# Side-chain substitutions in a minibinder against an HTH iclR-type domain protein

The binding site on this HTH iclR-type domain-containing protein from Chloroflexota posed a mixed chemical problem. Nonpolar side chains lay among several arginines, so a binder had to cover greasy surface while accommodating nearby positive charge.

Target sequence: MSVFDSSQPEQHRRDDVPERTMAEVLALPDEARTIVTWLVRQREAGLSEVAALLEQDEATAQTLLTDLVAQGFVQEVLNEGEGQPRYRVRLAARRGRQVPLDL

Starting minibinder, 93 residues: SLSEQEKRDLLELKRMLLDAAEEFEDAVRDRDSGKLTPKVFRRHERILERKEARFLKKFDEAYAKMQAPRAKRIALMARKRFKILMDMFEDLQ

Structure prediction before any mutation:
Amino acid sequence: MSVFDSSQPEQHRRDDVPERTMAEVLALPDEARTIVTWLVRQREAGLSEVAALLEQDEATAQTLLTDLVAQGFVQEVLNEGEGQPRYRVRLAARRGRQVPLDL
Amino acid sequence: SLSEQEKRDLLELKRMLLDAAEEFEDAVRDRDSGKLTPKVFRRHERILERKEARFLKKFDEAYAKMQAPRAKRIALMARKRFKILMDMFEDLQ
């Protein structure tokens, strides 16, 4: 649980959230990592699919996804405006620089 | 706390994991751009398998001499993350 120990109730953050690396994904707590790694394989998924993956209700899955979006690991995909948002992983697209990691 | 040798070994395991993670990201980019043909997949696979073999060899050598329980836990976490990375790679096709 260490990666998400700081629950950050946000007034409203305006800073651009940097794209994430797979190394950062692998360091996520188990539930968050499960979502993101599964999304890498699926490319895109909706809330109900994530809830089914986790065997949890949609409210719980929504909270996890909202946190992942805020942290920059996941992006919402808006389509035709109707119904349910979809989610994709935000991976760095560049020749990424190696990011120092904490041990 | 961790000995200097334990710190060096853990940093090297972490660096090897990061290096493999970058190769995996390249494979994801190839998939997403439609360029992950079976030939390209096998090239990434060969590279990643070589990196995994080197990682596991270093892991075994370092783990055998670690004393601190915390060092062992960090090393085991790195091995678990490497395994997760390899499992994801196999599913990219």

All structures and effects on binding described here were computed, and none was measured experimentally.

In the starting design, binder helix 1 contacted target M22, V40, R43 and A92, while helix 3 lay against target M22, L26, A27, R33, T37 and R41. Each round altered the baseline, meaning the best design up to that point, and was compared with it.

## 1. R81Y

R81Y replaced a helix 3 arginine that rested against target L26 and A27 and hydrogen-bonded to the L26 backbone. In this variant, predicted recognition of the target was far poorer. Tyrosine kept both interactions with L26 but touched target R33 in place of A27. Since the hydrogen bond survived, the rigid, bulky ring may have been the problem. The starting design remained the baseline.

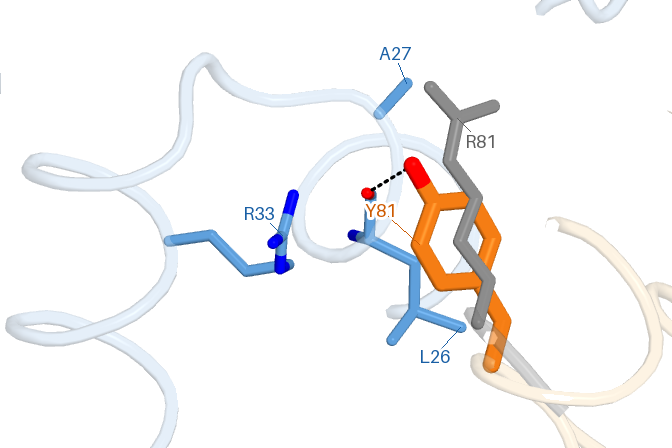
Binder R81Y beside target L26, A27 and R33, with the old side chain in gray, the new one in orange and target residues in blue. These views use one predicted model apiece and draw its polar contacts as dashes; only those that persist from model to model count as bonds in the text.

## 2. L10S+M88Y

L10S+M88Y changed a helix 1 leucine with no stable target contact and a helix 3 methionine that lay against target M22 and T37. The net result was much poorer predicted binding, and the pair was dropped. The complex could not be modeled reliably, leaving no new contacts to interpret. Tyrosine may have crowded the interface, or serine may have destabilized helix 1, but their effects could not be separated.

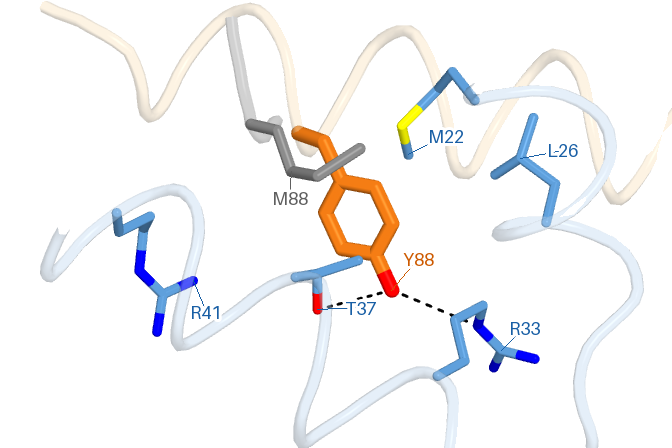
Binder M88Y with target M22, L26, R33, T37 and R41.

## 3. K14H

K14H replaced a helix 1 lysine that had no persistent partner on the target. With this substitution, predicted binding improved. Histidine hydrogen-bonded to the backbone of target V99 and packed against L101, while binder L2, K7 and L10 gained contact with target L103. The compact polar ring probably helped position the target's C-terminal tail along the binder. K14H entered the baseline.

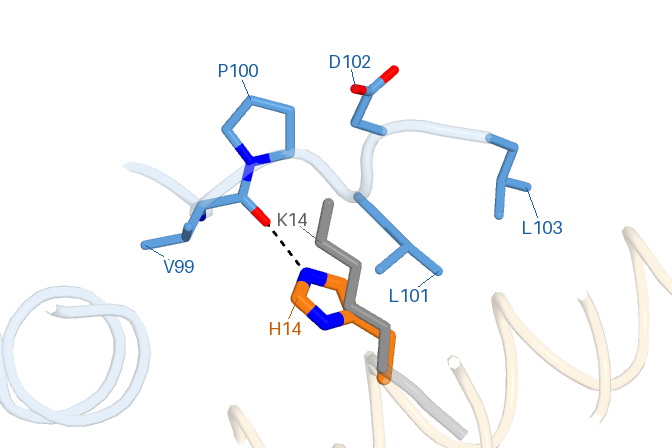
Binder K14H with target V99, P100, L101, D102 and L103.

## 4. A78L

A78L enlarged a helix 3 alanine that made no consistent target contact. In the model, it appeared to leave the binder no better or worse at binding. Leucine reached target L101 and binder H14 met target P100, but binder L11 lost target L101 and binder D91 stopped packing against target R41. These gains and losses may have canceled, and the baseline kept alanine.

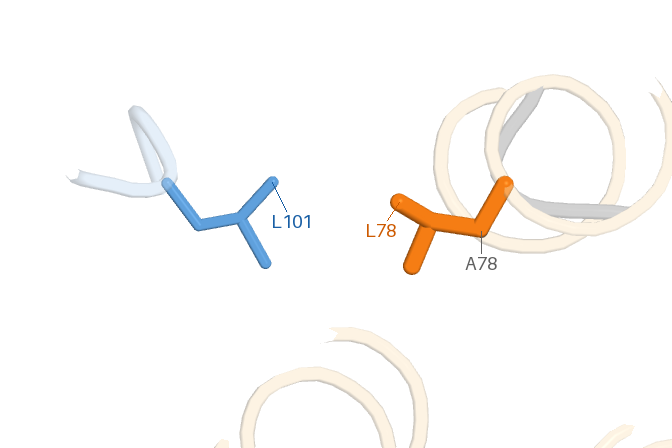
Binder A78L beside target L101.

## 5. L11K+D91N

L11K+D91N altered a helix 1 leucine that touched target L101 and L103, and a helix 3 aspartate that packed against target R41 and formed a salt bridge with it. The predicted effect on binding, relative to the baseline, was essentially nil. Lysine retained only L103, and asparagine stayed against R41 without the salt bridge. The lost interactions therefore seemed dispensable in this combination. Neither substitution was kept.

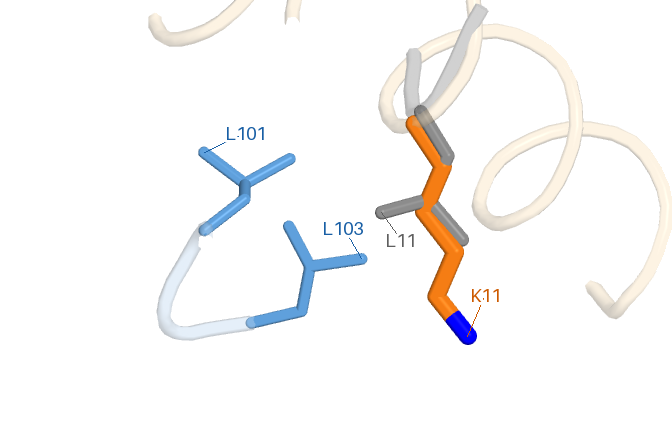
Binder L11K with target L101 and L103.

## 6. M88V

M88V shortened the helix 3 side chain that contacted target M22 and T37. When it was introduced into the baseline, modeled binding improved. Valine sat against target T37, V40 and R41, while binder A21 gained target A23 and binder L85 gained target M22. A smaller side chain may have let the helices settle more closely onto the target. M88V was carried forward with K14H.

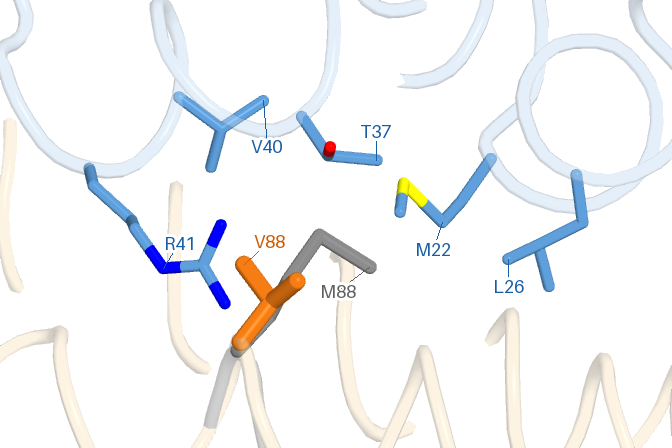
Binder M88V among target M22, L26, T37, V40 and R41.

## 7. R29M

R29M removed a helix 1 arginine that hydrogen-bonded to the backbone of target A92 and leaned on A93. In this variant, predicted recognition of the target was intact. Methionine preserved the A93 contact without the hydrogen bond, suggesting that the bond contributed little, as is common where water competes for the same groups. The baseline was unchanged.

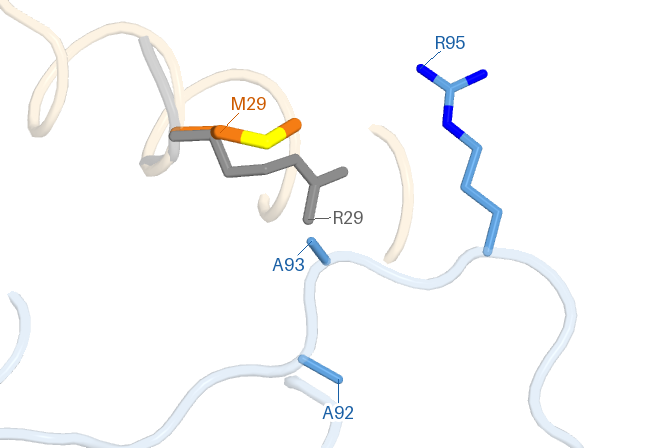
Binder R29M near target A92, A93 and R95.

## 8. L10V

L10V trimmed a helix 1 leucine that by now rested on target L103. The overall prediction was that binding was unaffected. Valine only grazed target L101 and L103, so close packing from this position appeared unnecessary, perhaps because other binder residues also held L103. Leucine was retained.

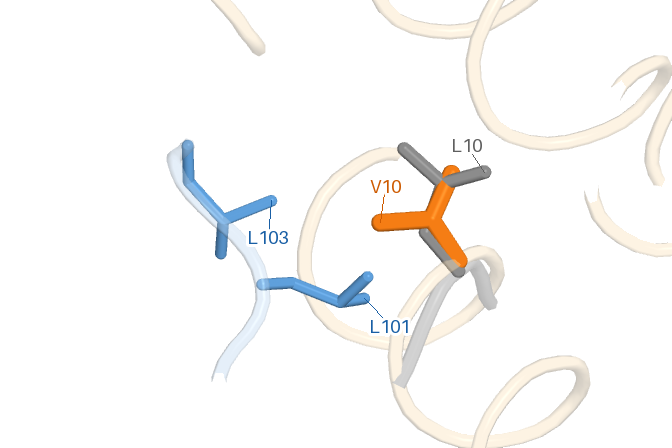
Binder L10V with target L101 and L103.

## 9. R81P

R81P replaced the helix 3 arginine that contacted target L26 and A27 and bonded to the L26 backbone. In this case, predicted binding suffered greatly. Proline touched L26 without a hydrogen bond. Binder L18 gained target A23, but binder L2 and L10 lost target L103, and binder H14 lost its bond to target V99. Proline lacks the amide hydrogen that a helix normally uses, so a distortion of helix 3 could explain these distant changes. The variant was discarded.

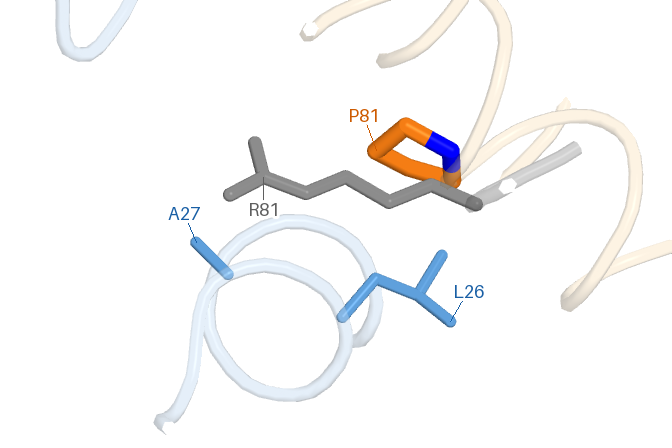
Binder R81P beside target L26 and A27.

## 10. L10W

L10W placed a large aromatic ring where the helix 1 leucine met target L103. In the model, the binder appeared neither stronger nor weaker for it. Tryptophan kept that contact, although binder L2 and K7 lost theirs with L103 and binder H14 lost its hydrogen bond to target V99. The broad ring may have compensated for those losses. The baseline stood.

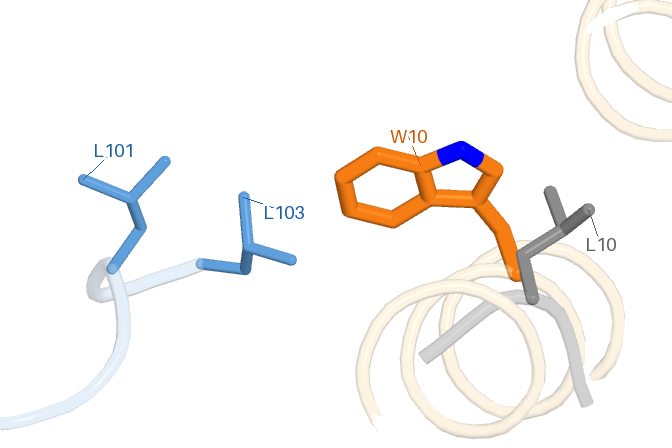
Binder L10W with target L101 and L103.

## 11. L11R

L11R put a charge in place of the helix 1 leucine that contacted target L101 and L103. What this did to predicted binding, relative to the baseline, was essentially nothing. Like lysine in round 5, arginine touched only L103. The nonpolar stems of both side chains could plausibly stand in for part of the leucine. L11R was not adopted.

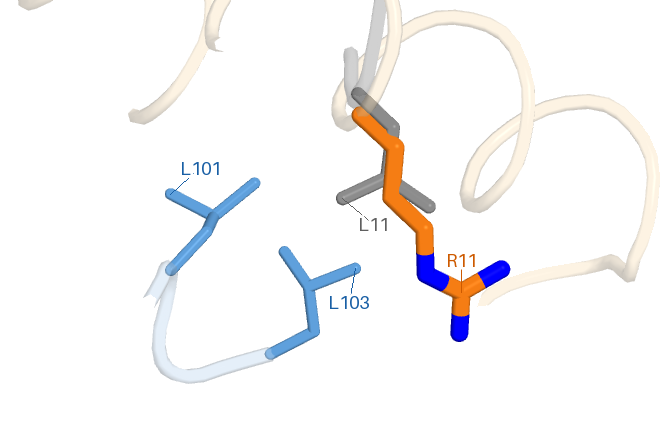
Binder L11R next to target L101 and L103.

## 12. R81Q

R81Q exchanged the helix 3 arginine lying against target L26 and A27 for a neutral amide. When it was introduced into the baseline, computed binding was left essentially unchanged. Glutamine kept the packing and backbone hydrogen bond at L26 but lost A27, and binder V28 lost target L91. Neither positive charge nor the A27 contact thus seemed essential. Unlike tyrosine and proline, both tolerated residues were flexible and well suited to a helix. Arginine stayed in the baseline.

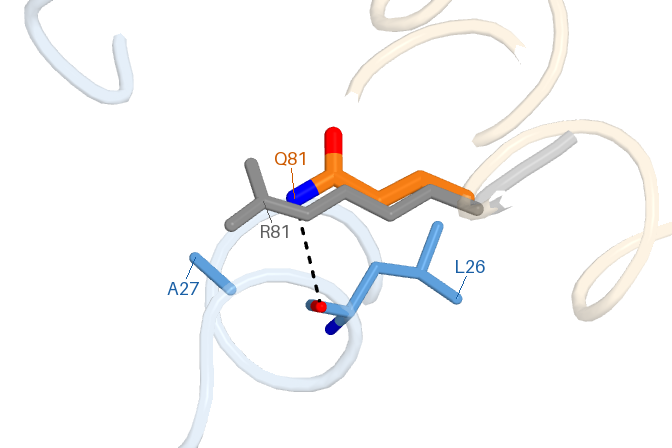
Binder R81Q with target L26 and A27.

## 13. L18V+A78L

L18V+A78L shortened a helix 1 leucine that touched target V99 and enlarged the helix 3 alanine, which still lacked a stable target contact. The net result was improved predicted binding, and the pair joined the baseline.

Binder V18 only brushed target A23 and V99, whereas binder L78 packed against target L101. Binder H14 gained target P100, and binder I74 met target L103 as binder R70 left it. The hydrogen bonds from binder H14 and R81 to the target backbone were lost. The tail may have found a better nonpolar fit across both helices. Neither substitution could be credited separately, since A78L had been neutral on an earlier baseline and L18V was never tried alone.

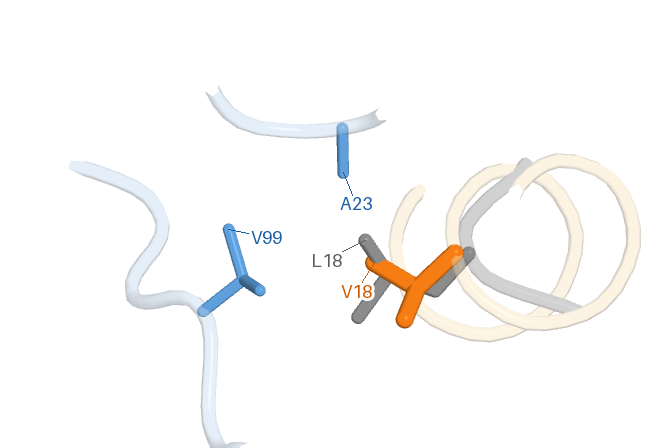
Binder L18V with target A23 and V99.

## 14. D19I

D19I replaced a helix 1 aspartate that made only marginal contact with target R95. In this variant, recognition of the target was predicted to be intact. Isoleucine found no lasting partner, consistent with a peripheral position. A salt bridge appeared between binder K80 and target D30 without evident benefit, and the substitution was set aside.

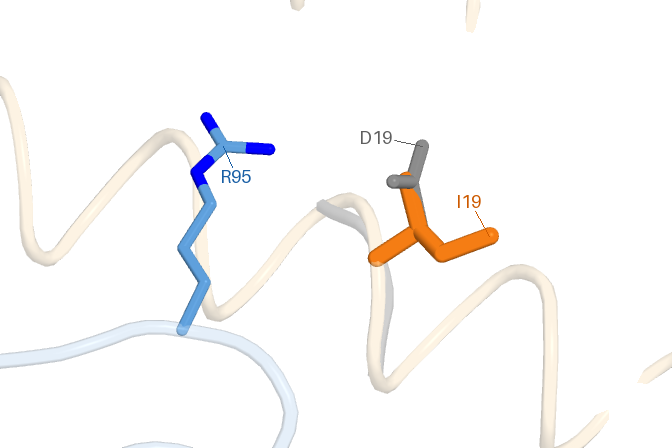
Binder D19I near target R95.

## 15. V88Q

V88Q put a polar side chain where the helix 3 valine met target T37 and R41. Here, modeled binding was unaffected. Glutamine kept T37 and hydrogen-bonded to R41, which lost its salt bridge with binder D91. Binder D19 gained a salt bridge with target R95, and binder V28 lost target L91. One set of polar interactions may simply have replaced another. Valine was retained.

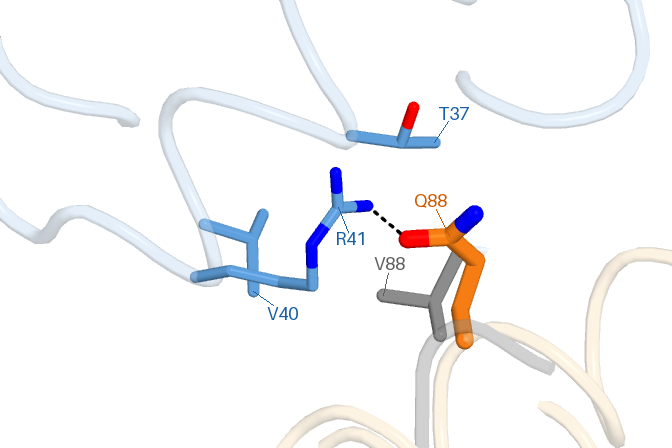
Binder V88Q with target T37, V40 and R41.

## 16. E23D

E23D shortened a helix 1 glutamate that formed a salt bridge with target R95. In the model, it appeared to leave binding no better or worse. Aspartate kept the salt bridge, and binder V88 gained contact with target V40. The long, flexible arginine could probably reach either acid. The baseline kept glutamate.

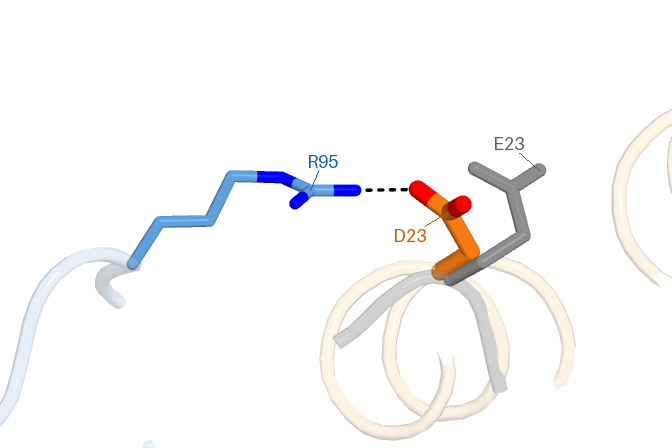
Binder E23D beside target R95.

## Final design and the preferences of the site

The best design was the round 13 variant, K14H+L18V+A78L+M88V, which was predicted to bind far better than the start and had a confidently modeled interface.

Final sequence: SLSEQEKRDLLELHRMLVDAAEEFEDAVRDRDSGKLTPKVFRRHERILERKEARFLKKFDEAYAKMQAPRAKRIALMLRKRFKILMDVFEDLQ

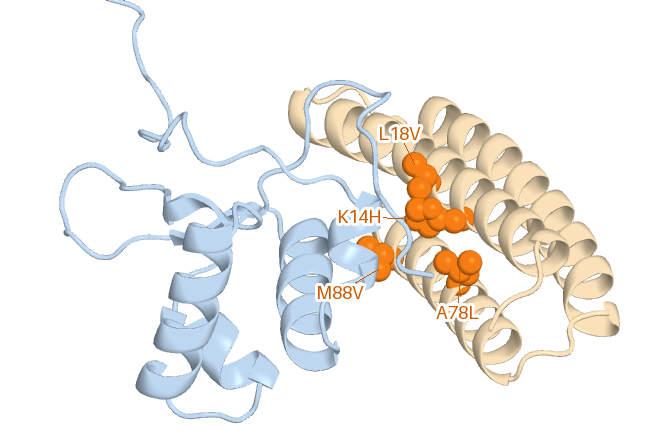
The whole final complex, with the target in pale blue, the binder in pale orange and the side chains that differ from the start as orange spheres.

The predictions favored a binder that covered both the target's helices and its C-terminal tail. On the helices, nonpolar binder A21, F24, I84 and L85 covered the patch around target M22, L26 and V40. Binder position 88 favored a modestly sized side chain reaching target T37 and R41, with valine ahead of methionine and glutamine level with valine. Position 81 favored a flexible polar residue, arginine or glutamine, beside target L26.

Along the tail, from target V99 to L103, the predictions favored histidine at binder position 14 and the combination of V18 with L78. Binder position 10 accepted nonpolar residues of varied size, and position 11 accepted long basic ones. Acidic binder residues faced the target's arginines, with E23 and D26 at R95, D32 at R43 and D91 at R41, although the last salt bridge appeared dispensable.

The substitutions to avoid, on these predictions, were tyrosine or proline at binder position 81 and the pair L10S+M88Y.